The target is the RNA polymerase alpha subunit C-terminal domain-containing protein from Macrococcus.

Target sequence: MKLEHVSNTLLKQVNKMELPKISKPALRALGSINVKTLEDVTKYSEAELLALHGFGPKAIRILKEVMEEQGLKFKEE

Starting minibinder: SNLTKEEKLELLQELIDAMEDNVKGLDSKMVSIMDVTIELHQRIYNGEDTEEETEIDMEDILENLEWYFKNFGDPFPEIKARMLKIKKAMQ

Modelled complex:
Amino acid sequence: MKLEHVSNTLLKQVNKMELPKISKPALRALGSINVKTLEDVTKYSEAELLALHGFGPKAIRILKEVMEEQGLKFKEE
Amino acid sequence: SNLTKEEKLELLQELIDAMEDNVKGLDSKMVSIMDVTIELHQRIYNGEDTEEETEIDMEDILENLEWYFKNFGDPFPEIKARMLKIKKAMQ
Repeated sequence: MKLEHVSNTLLKQVNKMELPKISKPALRALGSINVKTLEDVTKYSEAELLALHGFGPKAIRILKEVMEEQGLKFKEE
Repeated sequence: SNLTKEEKLELLQELIDAMEDNVKGLDSKMVSIMDVTIELHQRIYNGEDTEEETEIDMEDILENLEWYFKNFGDPFPEIKARMLKIKKAMQ
């Protein structure tokens, strides 16, 4: 039980660090600044992300919700 | 939504036309939304995306437009009318 439970927990944690489903323009915007995981998102403030071409408030809302579940926060303004 | 490919293309083209008719008055944020809309139209035309990917991107455009109008007022009634038409069609 320990190894199987830990393995499933670790797989779940890896998936939780993945970016959530957002629009292709928003994904492209994050890629332009080398953001590939939720942890990478913490390097930037909401304002910095909203300034990117193709990135908008829906993506912020989705990221914020998922980041909050993981105890992650955007960089301070 | 239950929209066909052709219905999506027509609705998006009408929105694009409204933005292009006002292009000289668009700020950088609305220009970004216009660019995204044109790109989505092209991907739908070319069959590049899954239905789920298309729906995500259409909803993104609508929410970005709603946010724009909430924050910057309603300076482009033609654009807002087309946004509302798409929103209703997707319900």

Every structure and binding outcome here is predicted by computation, and none has been measured.

Step 1: What does D57E, in the binder's third helix, do?

Result: Predicted affinity falls sharply, so the starting design remains the template, the best design so far. Binder D57 rests against target S23 and hydrogen-bonds to the backbone of K24. With glutamate, no reliable bound arrangement emerges. The charge is the same, which suggests that side-chain length matters here.

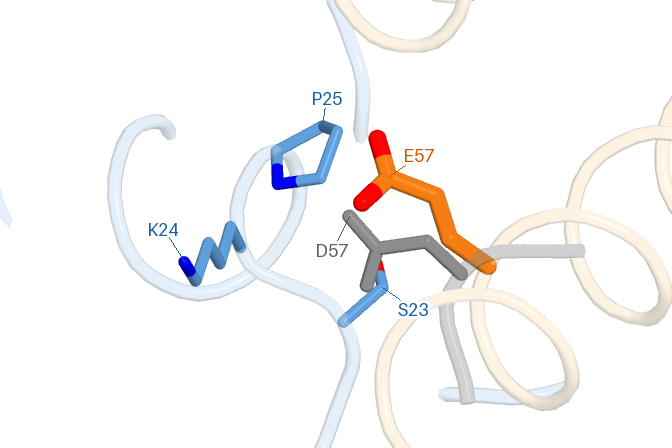
D57E, with the old side chain in gray, the new one in orange, and target S23, K24 and P25 in blue. In every panel, a dashed line is a polar contact in that particular model; the discussion ignores those that don't recur across predictions.

Step 2: How does D49Q, in a binder loop, fare?

Result: It is predicted to weaken binding greatly and is dropped. Binder D49 forms a salt bridge with target K24, whereas the variant cannot be placed with confidence. Glutamine is polar but neutral, so the missing charge is a likely cause.

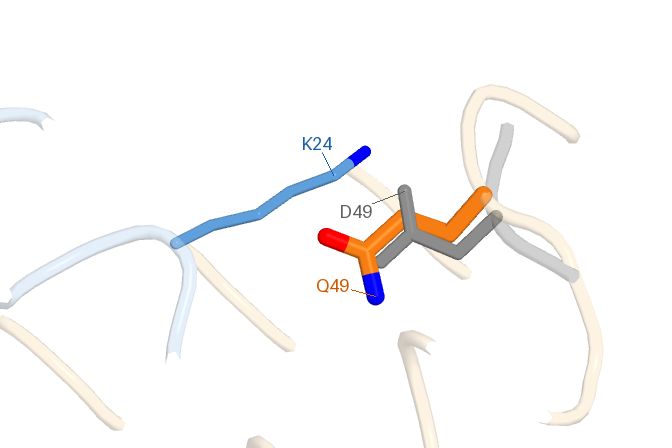
D49Q beside target K24.

Step 3: What about D49Q/E53A/I56T, which adds two substitutions in helix 3?

Result: Predicted affinity drops far below the template's, and the binder's position is uncertain. Binder D49 and E53 both pair with target K24, while I56 lies across target K21, I22 and S23. Since D49Q was already damaging alone, the cost of the other two is unclear.

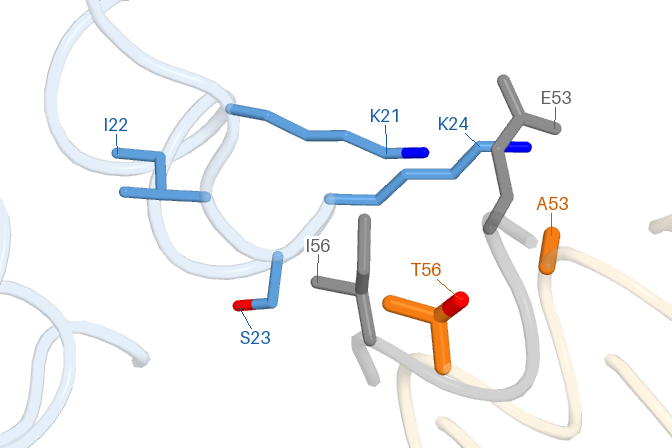
I56T and E53A with target K21, I22, S23 and K24.

Step 4: What comes of V31Q/N64S/A81K, in helices 2, 3 and 4?

Result: Predicted affinity rises, and this becomes the template. Binder N64 grazes target G56, P57 and K58, and the smaller serine grazes only G56 and P57. Positions 31 and 81 make no lasting target contact before or after. The contacts do not explain the gain.

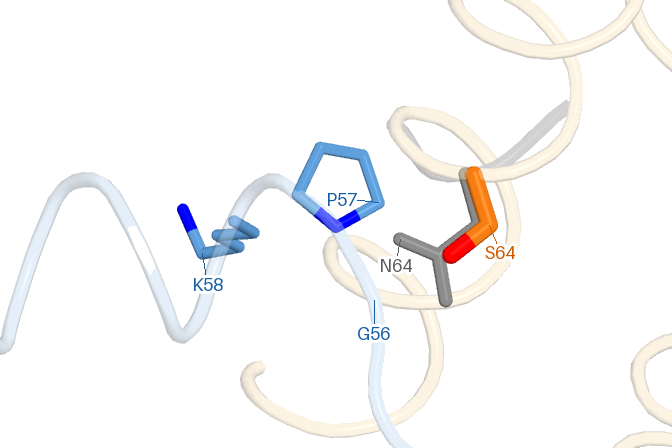
N64S near target G56, P57 and K58.

Step 5: What happens with E39R, in helix 2?

Result: A large loss of affinity is predicted, so the template stands. Binder E39 forms a salt bridge with target R28. Arginine still touches R28 but sets one positive charge against another, the probable source of the loss. Binder R43 also loses contact with target K24, and binder I56 with target I22.

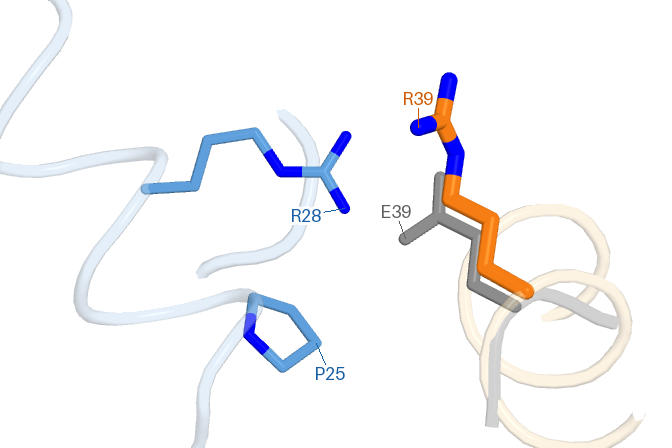
E39R with target P25 and R28.

Step 6: How does the binder respond to K29F/D35G/E52D, across helices 2 and 3?

Result: Predicted binding is much weaker, with no dependable model of the complex. In the template, binder K29 hydrogen-bonds to the target backbone at L50 and F55, D35 hydrogen-bonds to target H53, and E52 pairs with target K21. Phenylalanine and glycine cannot form side-chain hydrogen bonds, and aspartate has less reach than glutamate. Any of these could contribute.

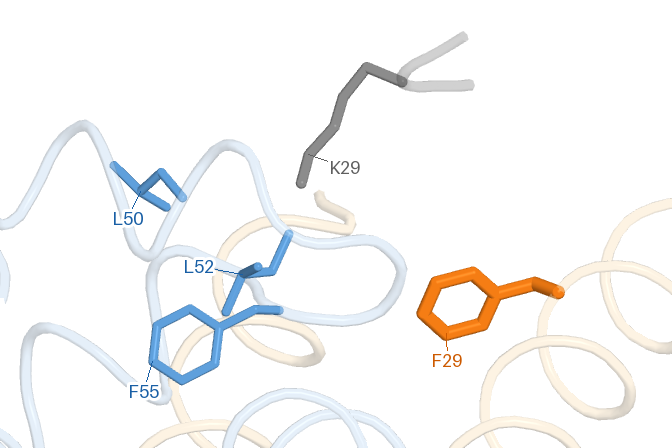
K29F, overlaid on the template's pose, with target L50, L52 and F55.

Step 7: What is the effect of F72Y, in helix 3?

Result: It is predicted to strengthen binding and joins the template. Neither ring keeps contact with the target. Tyrosine's added hydroxyl might suit the binder's own surface or fold, but the interface offers no explanation.

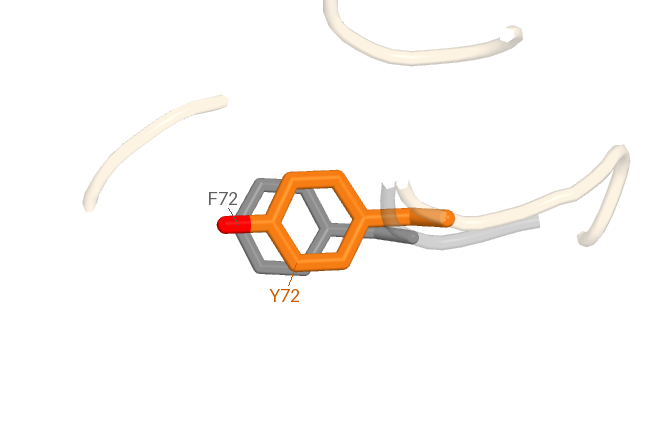
F72Y, with no target residue close enough to draw.

Step 8: Where does E39R/E52K/E63N, in helices 2 and 3, lead?

Result: Predicted affinity plunges, and the set is discarded. Binder E39, E52 and E63 form salt bridges with target R28, K21 and R61, respectively. Reversing two charges and removing the third probably spoils the match to this basic surface, and no trustworthy pose is found.

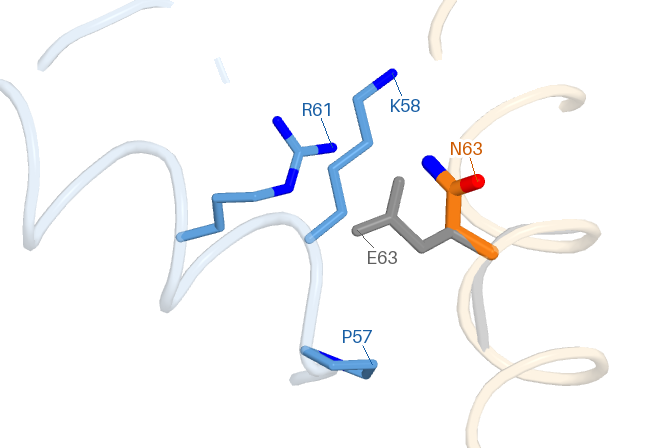
E63N, overlaid on the template's pose, with target P57, K58 and R61.

Step 9: What does I56V/E59K/W67Y do along helix 3?

Result: The trio is predicted to weaken binding substantially. Binder V56 still touches target K21, I22 and S23, and Y67 still meets target P57. Binder E59's salt bridge to target K58, however, gives way to a glancing contact between lysines, while binder D60 gains contact with K58. The charge reversal is the natural suspect, though it is not tested alone.

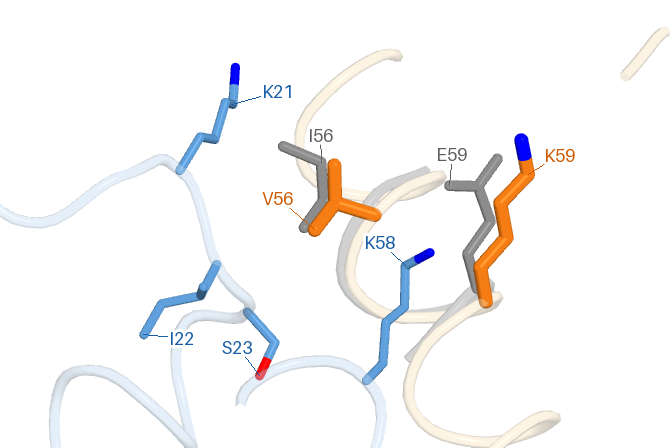
I56V and E59K with target K21, I22, S23 and K58.

Step 10: How about D35N/E39P/E63D, in helices 2 and 3?

Result: Modelled affinity falls steeply, and the binder has no clear placement. The original residues engage target H53 (from D35), R28 (from E39), and K58 and R61 (from E63). Two charges vanish, the remaining acid is shortened, and proline may also distort helix 2.

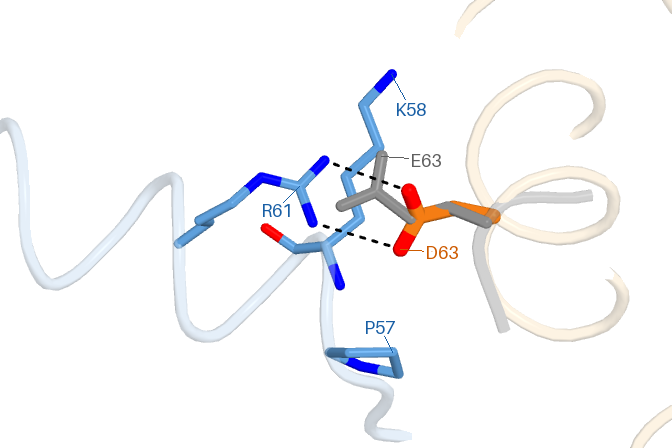
E63D with target P57, K58 and R61.

Step 11: What follows from M19F/D21N/Y45F, in helices 1 and 2?

Result: Predicted affinity rises, and all three enter the template. None of these binder positions holds a steady target contact in either form. An effect on the binder's own packing is possible, but no single substitution can be credited.

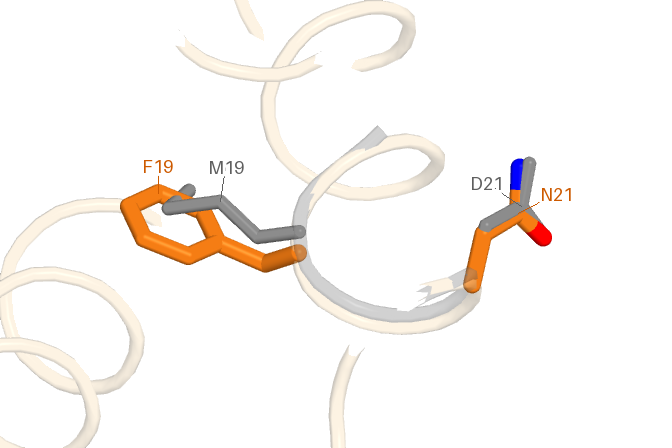
M19F and D21N, with no target residue near enough to show.

Step 12: How does D49L/E53Y/E59R, in the loop and helix 3, compare?

Result: It is predicted to bind far more weakly than the template. Binder L49 and R59 only brush target K24 and K58, while Y53 lies against target K21 and K24. The salt bridges from all three positions are gone, and binder R43 leaves target K24. New contacts from binder E52 and D57 apparently cannot compensate.

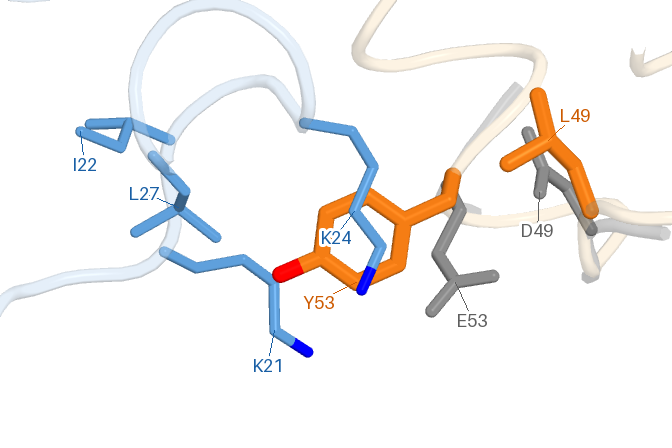
E53Y and D49L with target K21, I22, K24 and L27.

Step 13: What happens under K29L/R43W/E53D, in helices 2 and 3?

Result: Predicted affinity falls heavily, leaving the bound geometry unresolved. Replacing binder R43 removes a positive charge near target K24, which might seem helpful. But tryptophan is bulky, leucine cannot make K29's hydrogen bonds to the target backbone, and D53 may reach target K24 less well than E53.

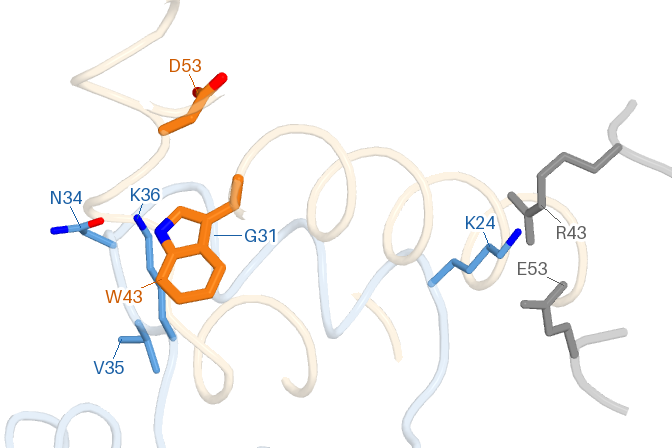
E53D and R43W, overlaid on the template's pose, with target K24, G31, N34, V35 and K36.

Step 14: What do the binder substitutions K24H/M34H/R82Q, in helices 1, 2 and 4, bring?

Result: Predicted affinity is essentially unchanged, and the template is kept. None of these positions engages the target consistently before or after, which fits the neutral outcome.

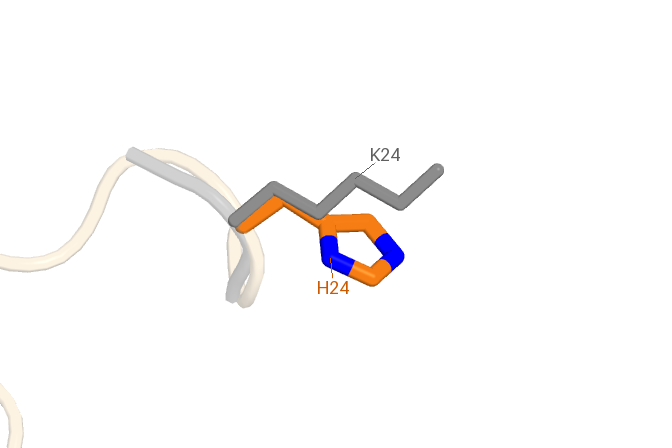
Binder K24H, with no target residue within drawing range.

Step 15: How does K29R/E59Q/D60Q, in helices 2 and 3, turn out?

Result: Binding is predicted to weaken markedly, and no convincing complex forms. Binder E59 pairs with target K58, and D60 hydrogen-bonds to target S23. Glutamine neutralizes both, while arginine may not reproduce K29's fit to the target backbone. Their separate effects are unknown.

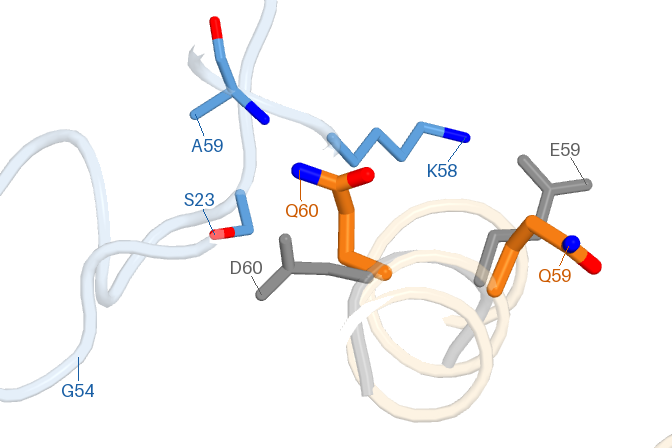
D60Q and E59Q, overlaid on the template's pose, with target S23, G54, K58 and A59.

Step 16: What does D35S/E39K/D60Y do in helices 2 and 3?

Result: Predicted affinity falls a long way, and the binder docks differently. In the template, these positions meet target H53, R28 and S23. Now S35 touches target V14 and M17, K39 pairs with target E18, and Y60 hydrogen-bonds to target D40. Losing three acids plausibly undoes the match to the original site.

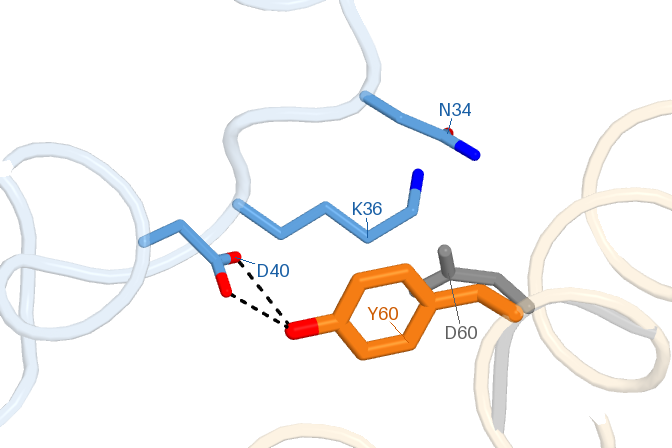
D60Y, with the old binder laid onto the new pose, near target N34, K36 and D40.

The best design is the template from step 11. It carries M19F/D21N/V31Q/Y45F/N64S/F72Y/A81K, has a confidently modelled interface, and is predicted to bind far more strongly than the start.

Final sequence: SNLTKEEKLELLQELIDAFENNVKGLDSKMQSIMDVTIELHQRIFNGEDTEEETEIDMEDILESLEWYFKNYGDPFPEIKKRMLKIKKAMQ

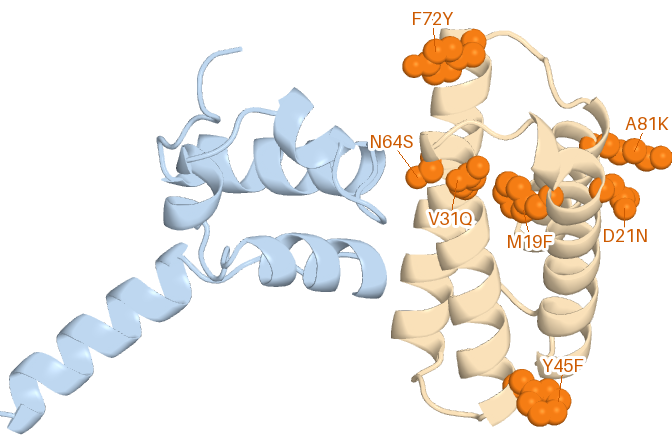
The final complex, with the target in pale blue, the binder in pale orange and the substituted side chains as orange spheres.

The predictions favor an acidic binder face against this target's lysines and arginines. Single substitutions give the clearest evidence: a short aspartate at 57 for the backbone of target K24, an acid at 49 for its side chain, and glutamate rather than arginine at 39 for target R28.

Contacts and grouped substitutions also support keeping binder E52, E53, E59 and E63 for salt bridges, and K29, D35 and D60 for hydrogen bonds. Binder S32 adds a hydrogen bond to the target backbone, while V36, I56 and W67 supply nonpolar packing.

On this face, the predictions argue against removing or reversing negative charges, and even a longer acid can be costly. The predicted gains all come from substitutions at the rim or away from the target, with the charged network left intact.